Scientist: The target is a DUF2249 domain-containing protein from Arcobacteraceae, possibly just one domain of it, and the binder is a 67-residue minibinder.

Target sequence: MNLPKDAKKIKIDNSTVDFYTFIKDGTKYYYFDTSICAAPEPMINAMAGLKIINDTNDKLIMLNHQIPSGLFPRIDKVFDFEIERLEEQNNVLITFTYKKESLAEVDFNNNSCAGV

Starting binder: MSEEEKELLRAYLENGRFTDDQFYRMLELFLGEPPRFSRDQFEKQYELMIQFLKNDPFFQAKLKAVQ

In silico complex, binder last:
Amino acid sequence: MNLPKDAKKIKIDNSTVDFYTFIKDGTKYYYFDTSICAAPEPMINAMAGLKIINDTNDKLIMLNHQIPSGLFPRIDKVFDFEIERLEEQNNVLITFTYKKESLAEVDFNNNSCAGV
Amino acid sequence: MSEEEKELLRAYLENGRFTDDQFYRMLELFLGEPPRFSRDQFEKQYELMIQFLKNDPFFQAKLKAVQ
Repeated sequence: MNLPKDAKKIKIDNSTVDFYTFIKDGTKYYYFDTSICAAPEPMINAMAGLKIINDTNDKLIMLNHQIPSGLFPRIDKVFDFEIERLEEQNNVLITFTYKKESLAEVDFNNNSCAGV
Repeated sequence: MSEEEKELLRAYLENGRFTDDQFYRMLELFLGEPPRFSRDQFEKQYELMIQFLKNDPFFQAKLKAVQ
């Protein structure tokens, strides 16, 4: 993926790679690349980025070698995602968006979750 | 939860850690990521996994379910 030249590198909590932020067509994006990282870094960074866009109109873009299949059960009630395959590189680009009016929360900080 | 997942979680509770083979299966089963690292990177990736899981309500609920 080609980042805009005005993209800014930022530090975010609990990440292992650099994140970048930029504005495109009036929308704020966060971007990170774990395509060359080993497990569990793709999952760690995705969850860290989703925490940033939670309850916002911002978008998170993830470049990776595949979707971590464990990610979906953790987030599918709160976030939508769109996948684009980059066939030359055998990578995926995943764009996450917070679902407006979601009735469920991703449990980033709640330790009082009711068990079954 | 599959019998393999239960066995991994019970072994973890009993031993306080995963063996190398158990760690690799944990990555595949719970995180959906096969290992892609050298033996030299093992300790780093293991510690990252443990720190992530320690604060992951999804994993903690599964641990509680096998006790």

Where is the site?

Colleague: It spans the target's loop from Cys37 to Pro40, helical residues from Glu41 to Met47, and a second stretch from His65 to Arg74, with Thr16 also contributing. All structures and binding effects here are computed, not measured. Each variant is compared with the baseline, the best design so far.

Scientist: Is L48W in the binder favourable or unfavourable for binding?

Colleague: Strongly unfavourable, the prediction says. Leu48, on the binder's third helix, rests against the target's Thr16, Pro40, Glu41 and Ile44. With tryptophan, no reliable bound arrangement emerges. Its double ring is probably too bulky for a space that leucine fits.

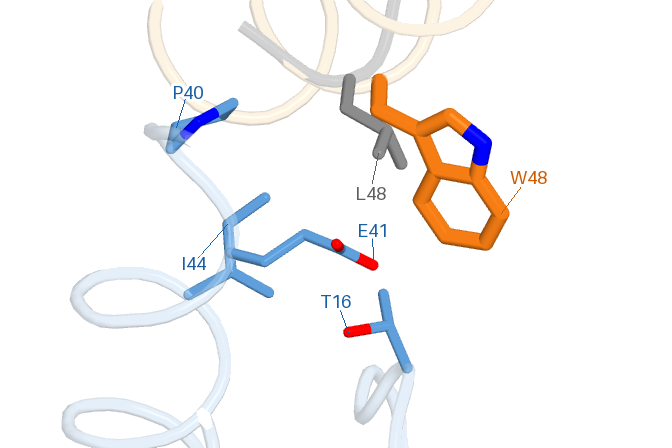
L48W beside target Thr16, Pro40, Glu41 and Ile44, with the old side chain gray, the new one orange and target residues blue. Here and below, any dashes link polar atoms that lie close in one sampled model; only those that persist from model to model count as bonds in the text.

Scientist: What does E33K do to target engagement?

Colleague: Probably much weaker engagement, by the model. Glu33, in a binder loop, lies against the target's Ala39 and Pro42, and the lysine variant cannot be placed with confidence. Reversing the charge may upset the local polar interactions, though the starting contacts show no salt bridge that would explain it.

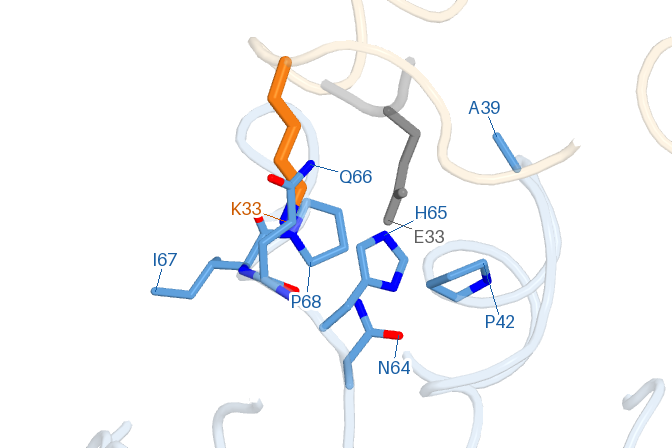
E33K laid onto the earlier design's pose, with target Ala39, Pro42 and Asn64 through Pro68.

Scientist: Does Q45R leave the binder's affinity intact?

Colleague: No, predicted affinity drops. Gln45, on the third helix, hydrogen bonds to the backbone of target Ala38 and Ala39 and leans on Pro40. Arginine keeps the Ala38 bond and the Pro40 contact and adds a salt bridge with Glu41. But the Ala39 bond goes, and binder Leu48 loses Thr16 and Glu41. The new charge pair apparently cannot repay the disturbed fit.

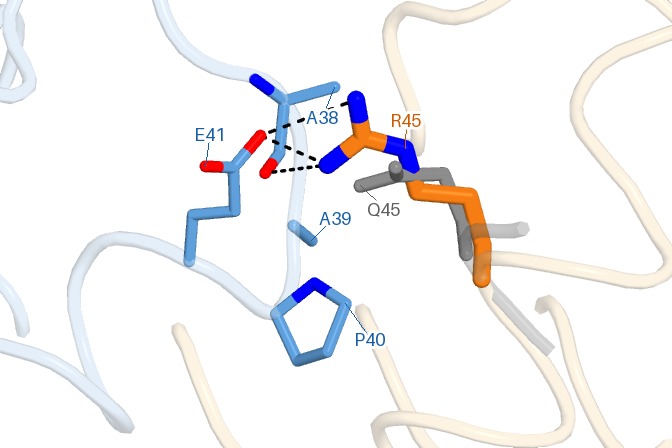
Q45R with target Ala38, Ala39, Pro40 and Glu41.

Scientist: Does F37Y strengthen or weaken the complex?

Colleague: It is predicted to weaken it. Either ring at this binder loop position touches the target's Ala38. With tyrosine, however, binder Leu27 loses target Pro40 and Leu48 loses Thr16. Accommodating the extra hydroxyl may shift the binder a little.

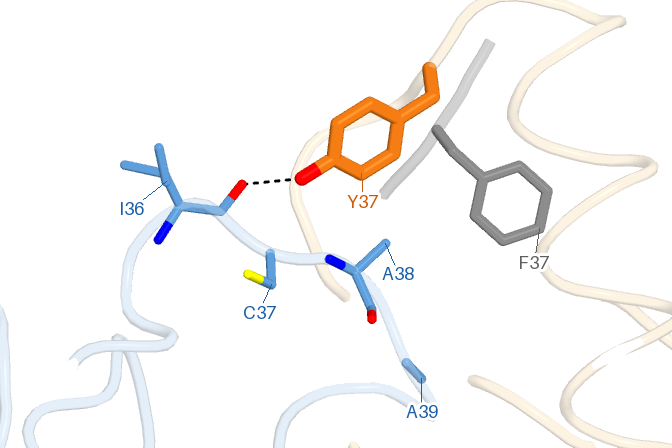
F37Y with target Ile36, Cys37, Ala38 and Ala39.

Scientist: Quick question: does M49A make the binder bind better?

Colleague: Yes, predicted binding goes up. Met49, on the third helix, only grazes the target's Pro40, whereas alanine sits right against it, although binder Leu27 gives up its own Pro40 contact. A short side chain plausibly lets the helix settle closer to the proline ring. This variant becomes the baseline.

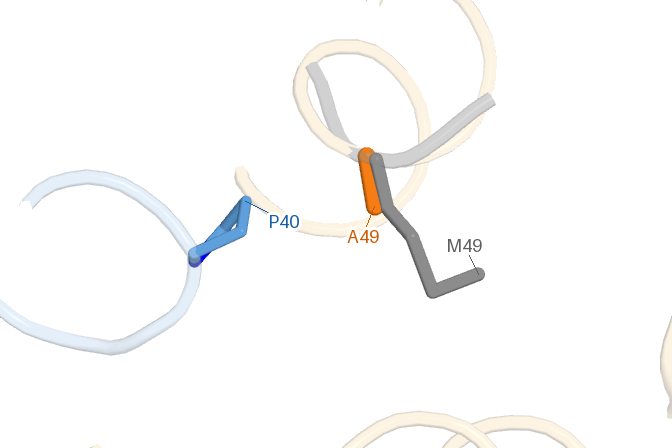
M49A with target Pro40.

Scientist: Would L53A be favourable or unfavourable?

Colleague: Very unfavourable in the model. Leu53, further along the same helix, merely brushes the target's Arg74, yet the alanine variant has no dependable docked position. So slight a contact doesn't explain that. The leucine may instead support the binder's own fold.

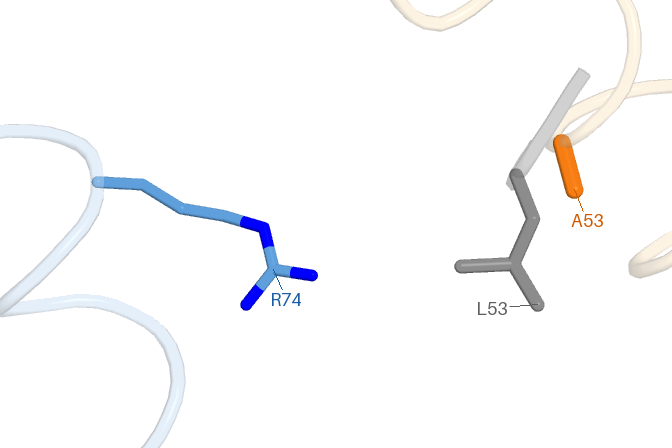
L53A laid onto the earlier design's pose, with target Arg74.

Scientist: What consequence do you expect from F30M?

Colleague: Probably weaker engagement, going by the prediction. Phe30, on the binder's second helix, hydrogen bonds through its backbone to the target's Arg74. Methionine keeps that bond, while neighbouring Leu31 loses target Pro40. The phenyl ring may brace this part of the binder better than a flexible chain does.

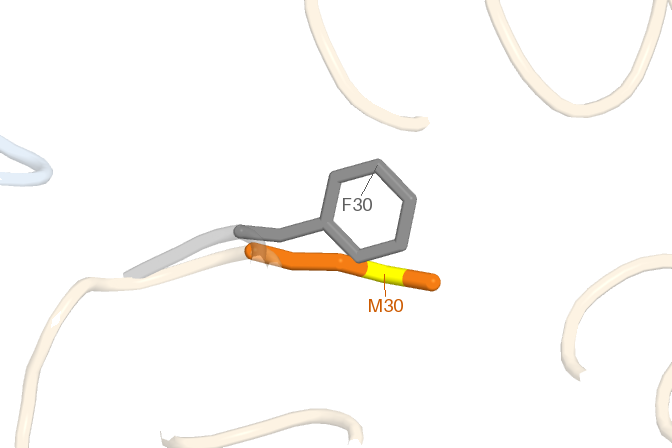
F30M, with no target residue close enough to be drawn.

Scientist: And with F30W, is affinity preserved?

Colleague: No, computed affinity falls here too. Tryptophan loses the backbone bond and only skims the target's Gly70 and Arg74. Since both a flexible chain and a larger ring fare worse, I infer that phenylalanine's particular size and shape matter, and being aromatic is not enough.

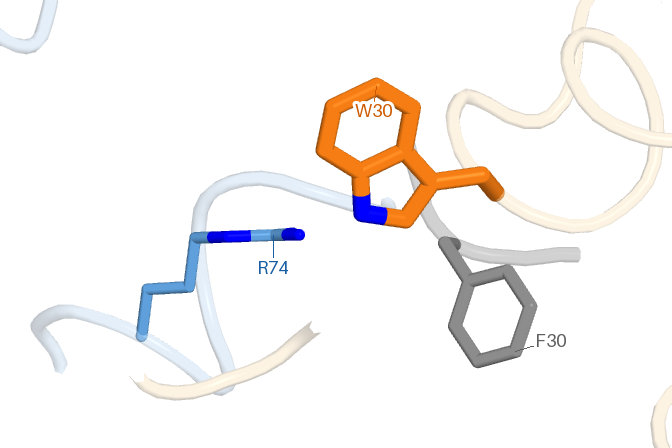
F30W with target Arg74.

Scientist: Does F52M make the complex stronger or weaker?

Colleague: Weaker, as modelled. Phe52, on the third helix, covers a hydrophobic patch formed by the target's Met43, Ile44 and Met47. Methionine retains the first two but trades Met47 for Pro40. A broad, rigid ring seems to cover this patch better than a slender chain.

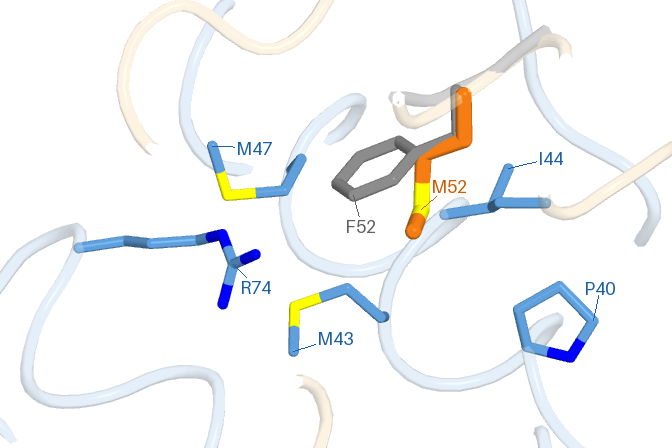
F52M with target Pro40, Met43, Ile44, Met47 and Arg74.

Scientist: Does R36N improve binding?

Colleague: Yes, binding is predicted to rise. In the baseline, the binder's loop residue Arg36 hydrogen bonds to the target's His65 and the backbone of Cys37, and touches Ala38 and His65. Asparagine keeps only the Ala38 contact and forms a new bond to the backbone of Ala39. Binder Leu31 also loses Pro40, so that loss alone need not be harmful. A short amide may secure the target loop with less cost in flexibility than a long arginine. The baseline now carries M49A and R36N.

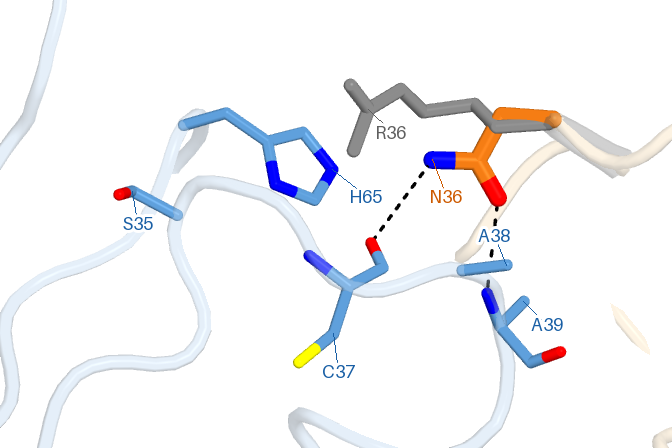
R36N with target Ser35, Cys37, Ala38, Ala39 and His65.

Scientist: Is E43P favourable for binding, or unfavourable?

Colleague: Highly unfavourable, by prediction. Neither glutamate nor proline at this position in the binder's third helix makes lasting contact with the target, but the interface rearranges. Binder Phe30 loses its bond to Arg74, and Leu48 exchanges Glu41 for Ile44. Binder Glu33 gives up a bond it makes in this baseline to the backbone of target Met43 and bonds to His65 instead, while Leu31 regains Pro40. Proline lacks the backbone NH that helices use, so it probably distorts a helix that carries several interface residues.

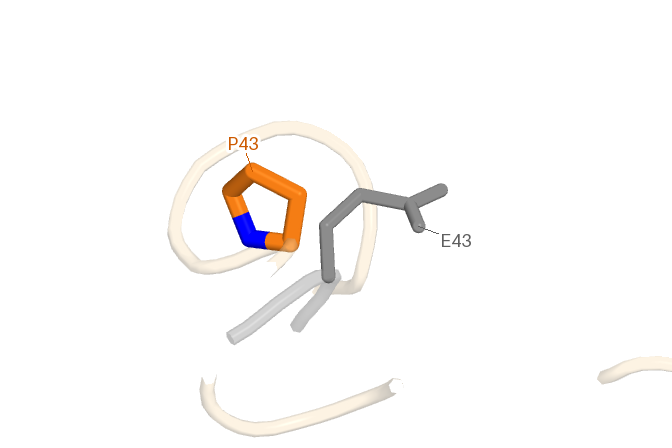
E43P, with no target residue near enough to be shown.

Scientist: How should S2T affect engagement?

Colleague: Probably no change, according to the model. Ser2 is in the loop at the start of the binder, and neither it nor the similarly polar threonine has a steady contact with the target. The baseline keeps serine.

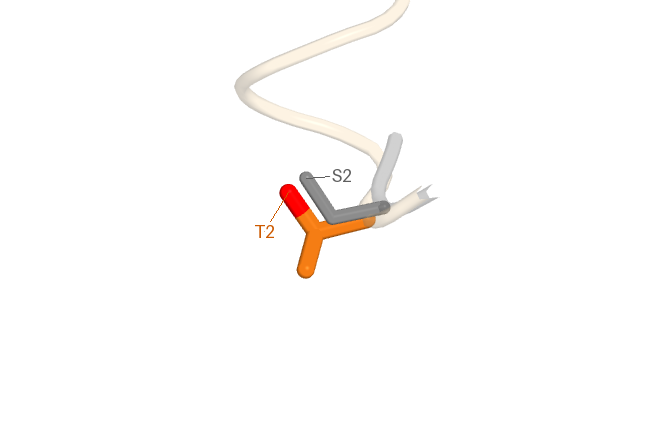
S2T, with no target residue within drawing range.

Scientist: Does affinity hold up with F58I?

Colleague: No, it is expected to drop. Phe58, on the binder's fourth helix, lies against the target's Pro73 and Arg74, while isoleucine reaches only Arg74. A flat aromatic face suits both a proline ring and an arginine side chain, and the shorter, branched isoleucine seems unable to span the pair.

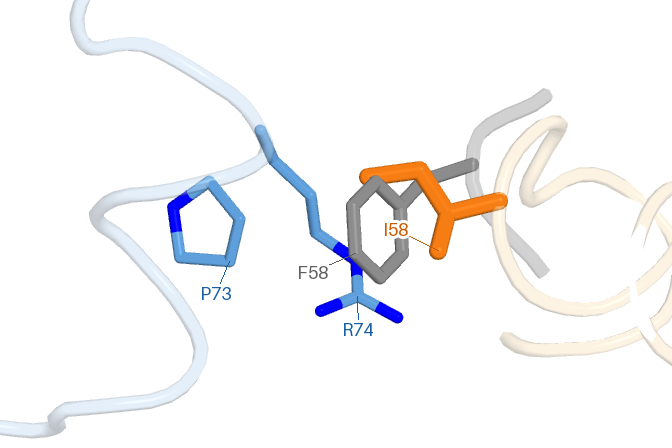
F58I with target Pro73 and Arg74.

Scientist: Does Y12F strengthen the complex or weaken it?

Colleague: Neither, in the prediction. Tyr12, on the binder's first helix, has no sustained contact with the target, and nor does phenylalanine. The hydroxyl appears to matter little, and the swap is not carried forward.

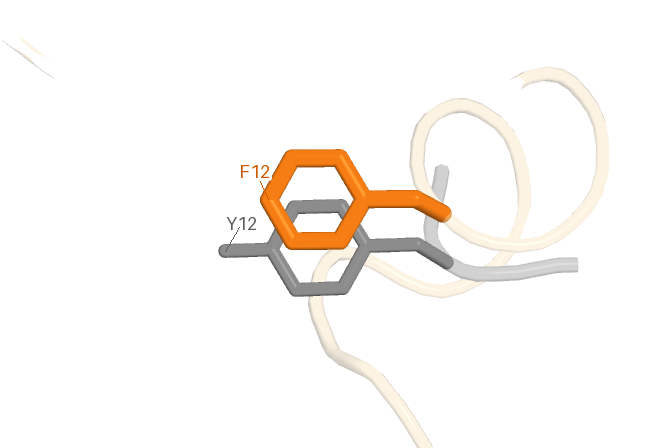
Y12F, with no target residue close enough to appear.

Scientist: Does the binder bind any better with A65E?

Colleague: No, predicted binding stays about the same. This position on the binder's fourth helix makes no regular contact with the target as alanine or glutamate, so the added charge presumably faces solvent. The baseline is unchanged.

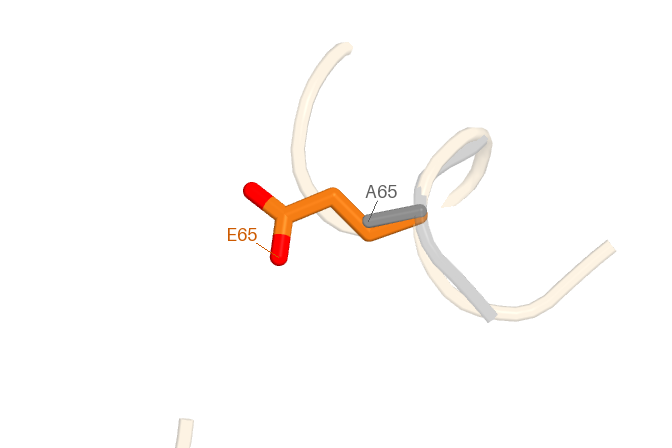
A65E, with no target residue near enough to be drawn.

Scientist: Is G32A favourable or unfavourable?

Colleague: Predicted to be severely unfavourable. Gly32, in the loop after the binder's second helix, makes only glancing contact with the target's Gln66, Ser69 and Gly70. With alanine, the model finds no convincing complex. There may be no room for a methyl group, or the turn may need backbone angles that glycine adopts most easily. It also directly follows binder Leu31, whose backbone bonds to that of target Gly70.

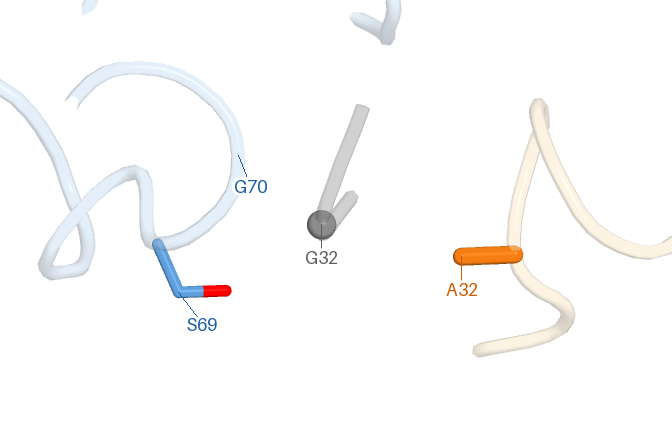
G32A laid onto the earlier design's pose, with target Ser69 and Gly70.

Scientist: What is the consequence of L48N for engagement?

Colleague: Probably far weaker engagement, as computed. In this baseline, binder Leu48 contacts the target's Thr16, Pro40 and Glu41, whereas asparagine touches Pro40 and Ile44. Binder Gln45 gains contact with Glu41 but loses its bonds to the backbone of both Ala38 and Ala39, and Glu33 loses its bond to the Met43 backbone. Taken with the tryptophan result, this suggests the spot needs a side chain that is both nonpolar and moderate in size.

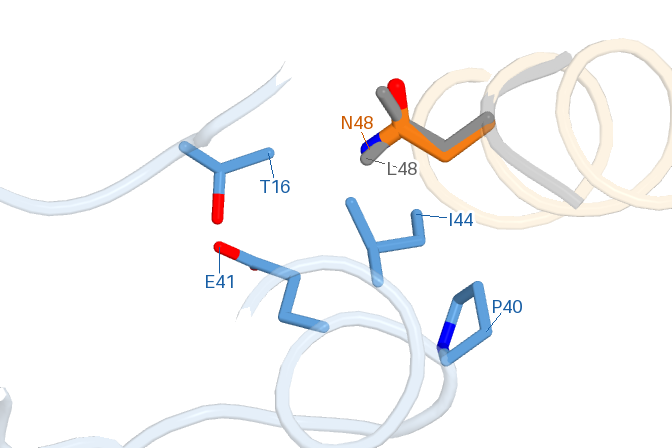
L48N with target Thr16, Pro40, Glu41 and Ile44.

Scientist: Which design comes out best overall?

Colleague: The one carrying M49A and R36N, which is predicted to bind far better than the starting binder and has a confidently modelled interface.

Final binder: MSEEEKELLRAYLENGRFTDDQFYRMLELFLGEPPNFSRDQFEKQYELAIQFLKNDPFFQAKLKAVQ

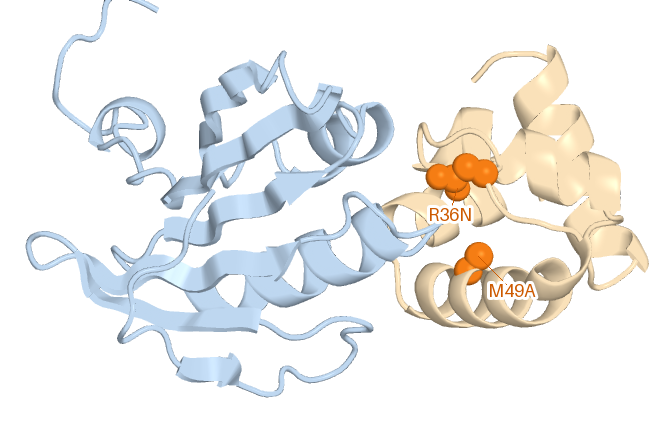
The whole final complex, with the target pale blue, the binder pale orange and side chains that differ from the start as orange spheres.

Scientist: So what does this target want from a binder?

Colleague: The predictions favour a close fit around the target's Ala38, Ala39 and Pro40. Amide side chains at binder positions 36 and 45 bond to that loop's backbone, and both do better than arginine. Phe37 lies against the two alanines, and a small Ala49 meets the proline. Binder Glu33 adds a bond to the backbone of target Met43.

The neighbouring surface favours well-matched hydrophobic side chains: binder Leu48 against Thr16, Pro40 and Glu41, Phe52 over Met43, Ile44 and Met47, and Phe58 across Pro73 and Arg74. The target's Arg74 also takes a backbone bond from Phe30 and a salt bridge from Asp56, while Leu31 bonds to Gly70, though Asp56 and Leu31 are never swapped here.

Binder positions 2, 12 and 65 tolerate the swaps tried, but little contact does not make a residue free to change. The predictions favour keeping binder Gly32 and Leu53 and avoiding proline at 43. They also argue against lysine at 33, tyrosine at 37, a bulky or polar residue at 48, and the replacements tried for the phenylalanines at 30, 52 and 58.